# Fitting a nanobody to a CdiI immunity protein

A surface built largely from beta strands poses an awkward chemical problem when it mixes oily side chains with polar and charged ones. A binder has to cover the oily patches without stripping water from polar groups that it cannot pair with. Our target, a CdiI immunity protein domain-containing protein from Acinetobacter, presents such a surface.

Target sequence: MGIAIIIYNKQDDIKSFYLGSFSAFFSQINGAKLENMPVFRDLIDNSNNENDFFIENIDLIKFIDEITQLLESYDSIYLSENLRLSLQDFLLFVNGKILDEYKLLIS

Starting nanobody sequence: QVQLQESGGGLVQAGGSLRLSCAASGSDIGYNFITWYRQAPGKQREWVATMLRSGYALYASSVEGRFTLSRDNAKNTVYLQMNSLKPEDTAVYYCNLQEGNDDYWGQGTQVTVSS

A model of the two together, with the target as the first chain:
Amino acid sequence: MGIAIIIYNKQDDIKSFYLGSFSAFFSQINGAKLENMPVFRDLIDNSNNENDFFIENIDLIKFIDEITQLLESYDSIYLSENLRLSLQDFLLFVNGKILDEYKLLIS
Amino acid sequence: QVQLQESGGGLVQAGGSLRLSCAASGSDIGYNFITWYRQAPGKQREWVATMLRSGYALYASSVEGRFTLSRDNAKNTVYLQMNSLKPEDTAVYYCNLQEGNDDYWGQGTQVTVSS
Repeated sequence: MGIAIIIYNKQDDIKSFYLGSFSAFFSQINGAKLENMPVFRDLIDNSNNENDFFIENIDLIKFIDEITQLLESYDSIYLSENLRLSLQDFLLFVNGKILDEYKLLIS
Repeated sequence: QVQLQESGGGLVQAGGSLRLSCAASGSDIGYNFITWYRQAPGKQREWVATMLRSGYALYASSVEGRFTLSRDNAKNTVYLQMNSLKPEDTAVYYCNLQEGNDDYWGQGTQVTVSS
């Protein structure tokens, strides 16, 4: 069972960014102190209840900032190459987008 | 080896209905994301609908309210019920299965809606 970021705009497109298997992902989170990223942690915690969760543009902006800070920190050494690449691809996708109509969930 | 087989396309008059099927082998649809895309001649491929692993469905605004996703896990098949069809729905419809970082595509099935 794996985890992915799903971001979509009903008028445009849907994209998914694979974060790895459930066990591999949570192992990396423990190493990277991802627990200090409240928006990201809330998205993951809500997905663990078998319910999809989504946020509006305000939380999405905070989420983007938290991911950026993680990738620029020394804690990024705990992330696998595949996870780092997926997060970088997500950041590249959202760069320059008008985020008001995008929704995001973890599934 | 993952394989997808679309079926159910055809010619239909505006206002009519079709049901497309995407039968998968080599991977369990219940553990993967299943997406329908469509492409009309000379246009970019367009997202239509996505079945999430939980069974929840997301729809593009152009089809929401007219198209419905469903799945039959026993047959390893996802269905796209298309009602109130419009000439603008004319396209080749493609099924995509995403397993981790890997995408698998079917061959497509033609849907033609006459006015």

All structures and outcomes here are computed, and none is measured. Residues are numbered sequentially along each chain, not by an antibody scheme, and CDR1 to CDR3 are the nanobody's variable loops. Each variant is compared with the working design, the best so far, and its swaps carry forward only if it does better.

## Q to T at position 98

This swap shortens a polar side chain in CDR3. The starting nanobody has no reliable placement on the target, so we cannot say what Q98 or any of its other residues touches. With threonine, the predicted association seems to deteriorate. The variant is no easier to place, leaving no contacts to explain why, and Q98 stays.

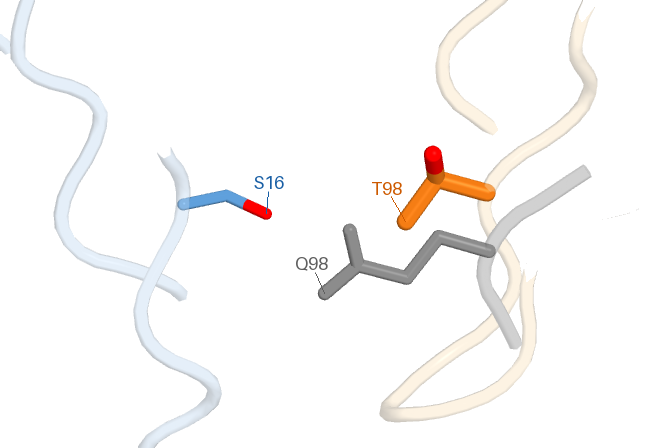
Q to T at position 98 near target S16, with the old side chain gray, the new one orange and target residues blue. The close-ups each come from a single predicted structure, whose polar contacts are dashed; the description keeps to bonds found in a majority of the models.

## L to Y at position 52 and N to D at position 101

One swap puts an aromatic ring in CDR2, and the other puts a negative charge in CDR3. In the prediction, the pair seems to hurt. The arrangement remains uncertain, and neither swap can be blamed alone. Both are dropped.

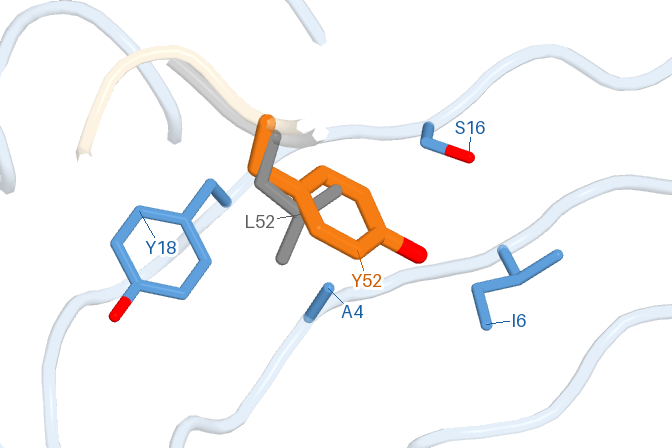
L to Y at position 52, with the old binder overlaid on the new pose, near target A4, I6, S16 and Y18.

## L to G at position 58

Glycine removes a hydrophobic side chain from CDR2. After the swap, the modelled binder likely binds more loosely. No contacts can be trusted, though lost oily surface or a floppier backbone could be responsible. L58 stays.

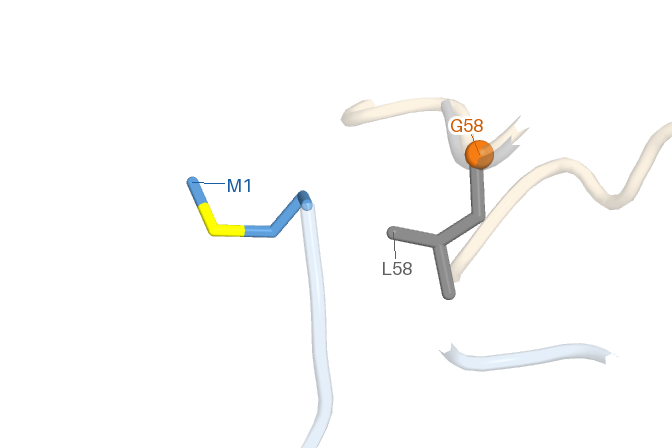
L to G at position 58, with the old binder overlaid on the new pose, near target M1.

## F to L at position 33

In CDR1, an aromatic ring gives way to a smaller aliphatic side chain. Our calculations indicate that this disfavors complex formation. Without a dependable picture of the complex, the cause remains open, and the swap is dropped.

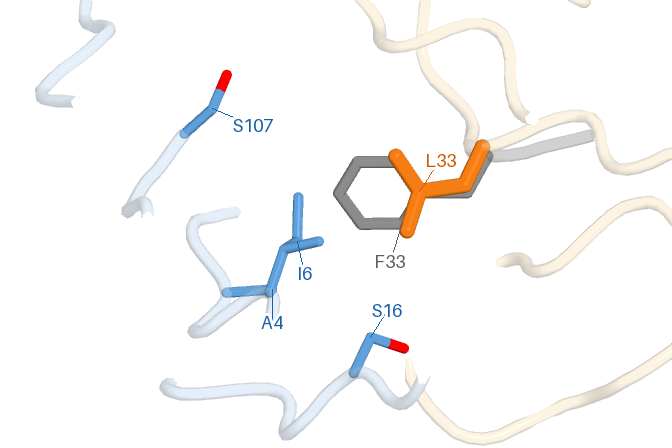
F to L at position 33, near target A4, I6, S16 and S107.

## L to E at position 52 and L to Y at position 58

Two CDR2 leucines become an acid and an aromatic residue. With both swaps, the computed association seems to weaken. The placement is still unresolved and the two effects cannot be separated, so both leucines remain.

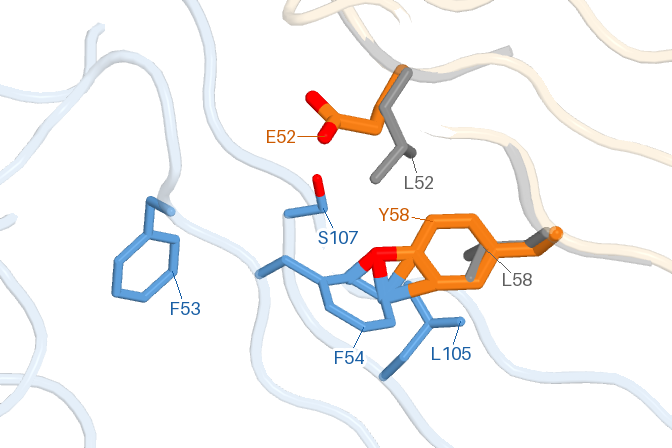
L to E at position 52 and L to Y at position 58, with the old binder overlaid on the new pose, near target F53, F54, L105 and S107.

## Y to W at position 31

This swap enlarges a CDR1 aromatic residue and removes its hydroxyl. The change seems to hurt predicted binding. There are no reliable contacts to account for that, and Y31 stays.

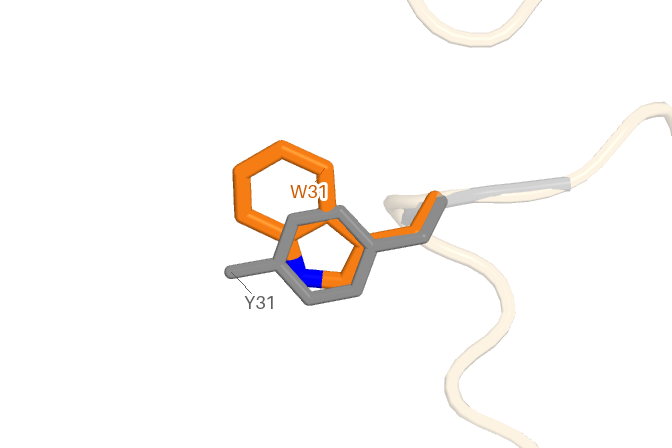
Y to W at position 31, with the old binder overlaid on the new pose and no target residue close enough to draw.

## S to R at position 54 and L to Y at position 58

Both swaps add bulk to CDR2, and arginine also brings a positive charge. Afterward, the binder is expected to bind more loosely. It finds no convincing position on the target, and either swap could be responsible. Neither is kept.

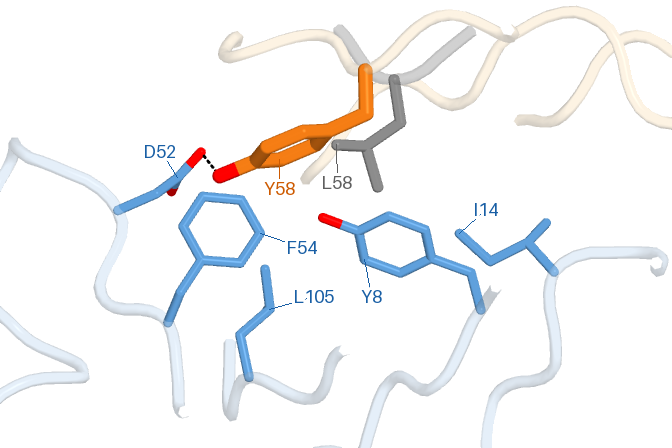
L to Y at position 58, near target Y8, I14, D52, F54 and L105.

## L to M at position 52

Methionine keeps this CDR2 position oily but replaces a branched side chain with a flexible, straight one. Our calculations indicate that it works against complex formation. Its contacts are uncertain. Every variant that replaces L52 fares worse, which hints that leucine's shape matters, although only this one tests the position alone.

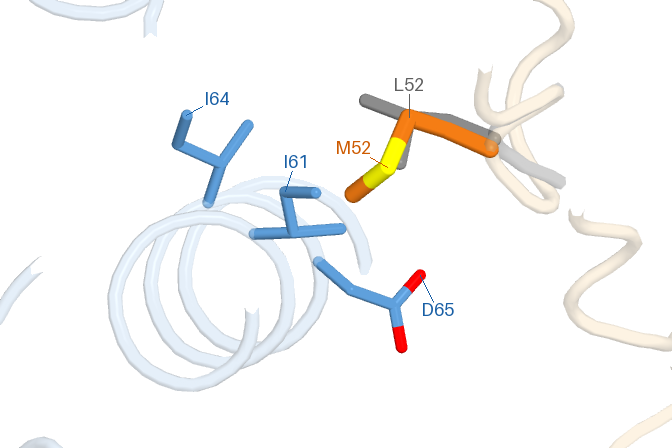
L to M at position 52, with the old binder overlaid on the new pose, near target I61, I64 and D65.

## R to K at position 53

Still on the starting sequence, this CDR2 swap keeps a positive charge while trading arginine's broad guanidinium group for a compact amine. With lysine, the predicted association seems to improve, and this variant becomes the working design.

The nanobody now has a credible placement, with its K53 hydrogen bonding to the backbone of target G2 and S107, at the two ends of the target chain. The smaller tip may fit more easily among those backbone oxygens.

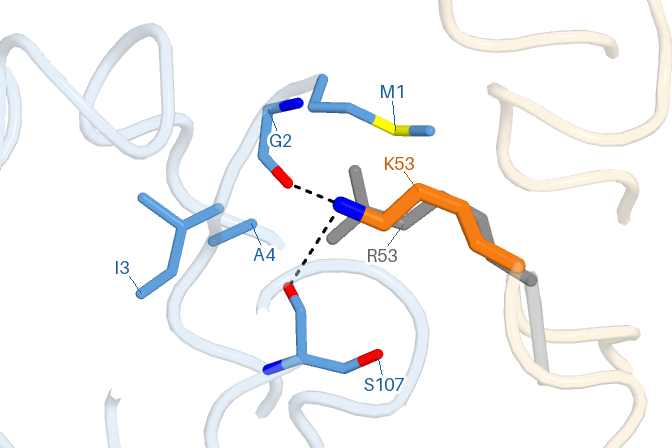
R to K at position 53, near target M1, G2, I3, A4 and S107.

## G to L at position 100

G100 in CDR3 only grazes target Y18, and leucine adds a sizeable oily side chain there. The change seems to hurt badly in the prediction. The binder loses its defined placement, perhaps because the loop needs glycine's small size or backbone freedom. G100 stays.

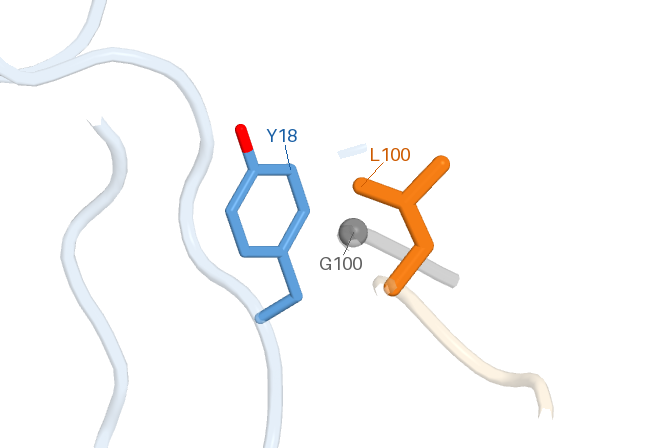
G to L at position 100, near target Y18.

## S to W at position 54

The binder's S54, in CDR2, lightly brushes the target's F54. After a swap to tryptophan, the modelled binder likely binds far more loosely. No trustworthy arrangement remains. Crowding is a plausible cause, and it would also fit the earlier variant that carries arginine here alongside another swap. Serine is retained.

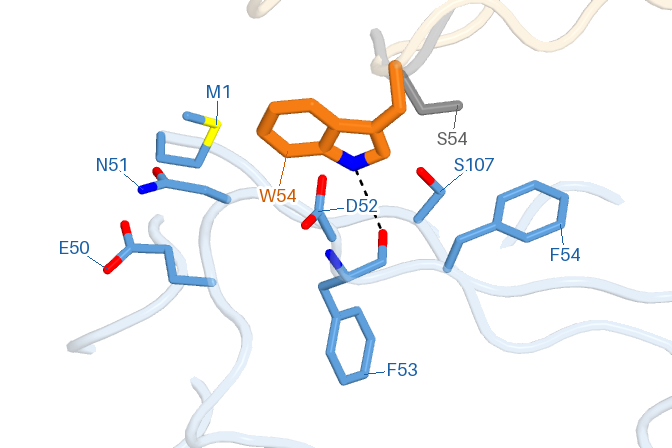
S to W at position 54, near target M1, E50 through F54, and S107.

## Y to H at position 59

Y59 in CDR2 makes glancing contact with target K10, and histidine offers a smaller, more polar ring. Our calculations indicate that the swap disfavors complex formation. The placement becomes uncertain, which so slight a contact does not readily explain. Y59 stays.

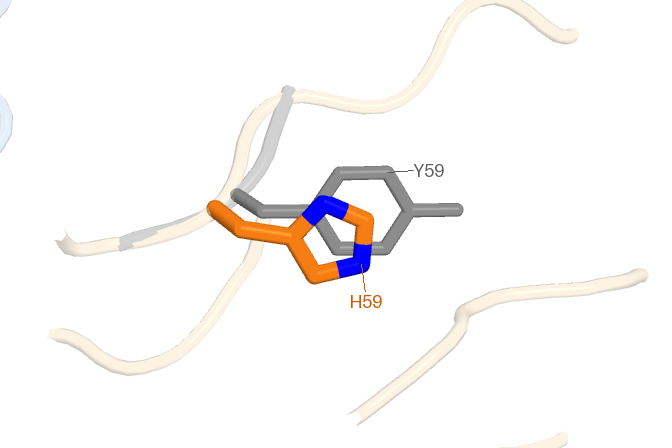
Y to H at position 59, with no target residue close enough to draw.

## Y to W at position 56

Y56 in CDR2 rests against target F54, one aromatic ring on another. With the larger tryptophan, the computed association seems to deteriorate sharply. The complex is no longer well defined, suggesting that this spot accommodates tyrosine's single ring better than a fused pair. The swap is dropped.

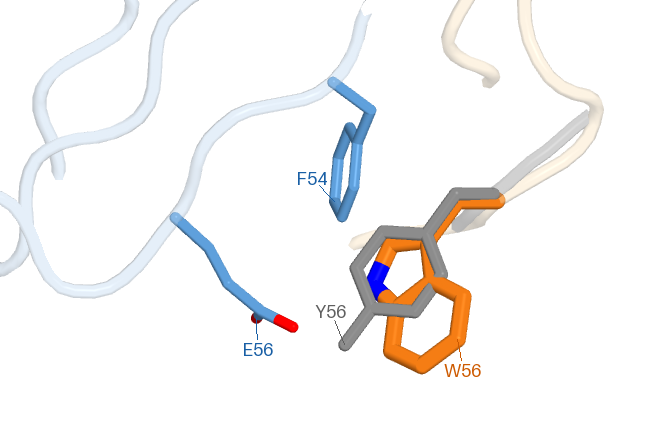
Y to W at position 56, near target F54 and E56.

## L to I at position 58

In the working design, L58 lies against target Y8. Isoleucine has the same atoms but branches closer to the backbone. After the swap, the binder is predicted to bind more loosely, and its contacts can no longer be assigned. Since the glycine and tyrosine variants also fare worse, leucine's particular shape may matter here. L58 stays.

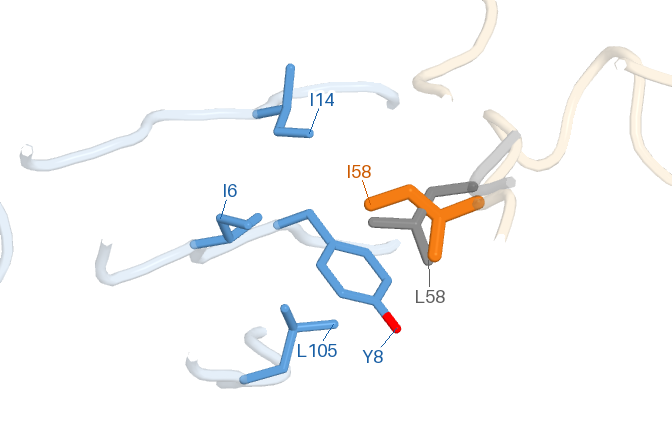
L to I at position 58, near target I6, Y8, I14 and L105.

## N to Y at position 101

N101 in CDR3 sits against target Y18, and tyrosine replaces its small amide with a ring. The change seems to help predicted binding, so Y101 joins K53 in the working design.

Y101 keeps the contact with target Y18 and also reaches target N82 on a helix. The longer side chain probably covers more surface between strand and helix. The gain comes even though the binder's K53 loses its hydrogen bond to target S107.

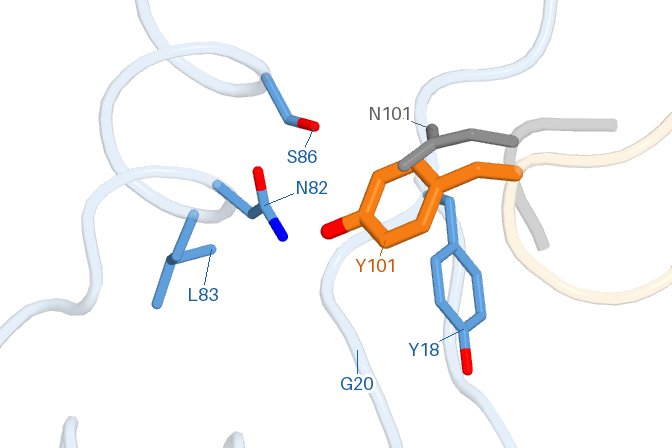
N to Y at position 101, near target Y18, G20, N82, L83 and S86.

## D to V at position 28 and F to I at position 33

Both swaps lie in CDR1, where D28 has no lasting contact with the target and F33 presses on target I6. Our calculations indicate that the pair favors complex formation, and both enter the working design.

V28 likewise has no steady partner, while I33 just skims target A4, I6 and S16. Binder Y31 loses contact with target M1, and binder L52 with target F54. These contacts do not explain the gain, and neither swap can take the credit alone. Leucine at position 33 fares worse in the starting sequence, so a smaller side chain there is not sufficient in itself.

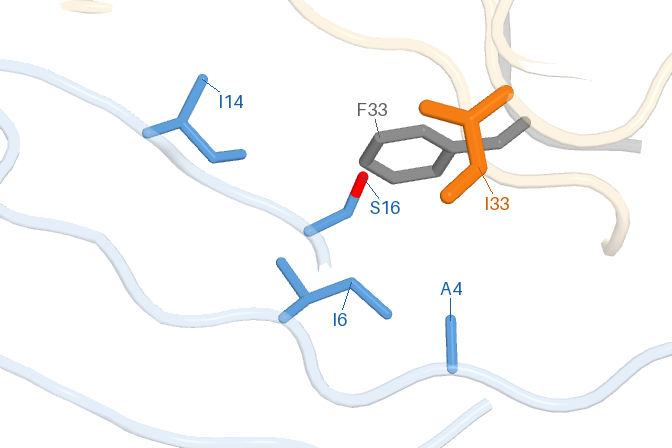
F to I at position 33, near target A4, I6, I14 and S16.

## A to K at position 57

A57 in CDR2 has no consistent contact with the target, and lysine adds length and positive charge. With this swap, the predicted association seems to deteriorate greatly, so A57 stays.

K57 finds no steady partner either, although binder Y31 regains target M1 and binder Y56 picks up target L105. The added contacts do not account for the loss, which may arise indirectly through the shape of CDR2.

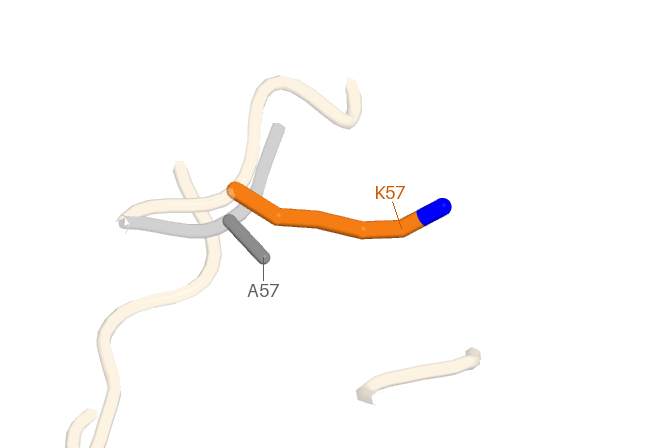
A to K at position 57, with no target residue close enough to draw.

## The resulting nanobody

The best design combines D to V at position 28, F to I at position 33, R to K at position 53 and N to Y at position 101. It is predicted to bind far better than the start, with moderate confidence in the modelled interface.

Final sequence: QVQLQESGGGLVQAGGSLRLSCAASGSVIGYNIITWYRQAPGKQREWVATMLKSGYALYASSVEGRFTLSRDNAKNTVYLQMNSLKPEDTAVYYCNLQEGYDDYWGQGTQVTVSS

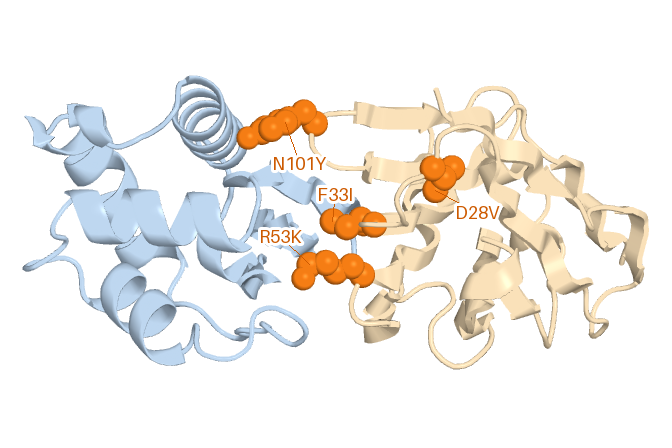
The whole final complex, with the target pale blue, the binder pale orange and side chains that differ from the start as orange spheres.

## What this target wants

The predictions favor a closely fitted hydrophobic cover over the target's strands. Binder L52 meets target I6, binder T50 meets target I14, binder L58 spans target Y8 and I14, and binder Y56 rests on target F54 in a loop. Among the residues tried, leucine is preferred at positions 52 and 58, and tyrosine at 56.

The framework contributes too, although no swap tests it. Its W47 lies against target Y8, K10, D13 and I14. Target K10 also makes backbone hydrogen bonding contact with binder S61 and a salt bridge with binder E64, suggesting a place for an acid.

In CDR3, the predictions favor glutamine at 98, which hydrogen bonds to target S16, and tyrosine at 101, which spans target Y18 and N82. Elsewhere they prefer lysine to arginine at 53, though it is not among the main final contacts, and they support V28 and I33 only as a pair.

They argue most strongly against bulky replacements for the binder's small S54, A57 and G100, and against tryptophan at 56. Even a position that hardly meets the target may have little tolerance for a larger side chain.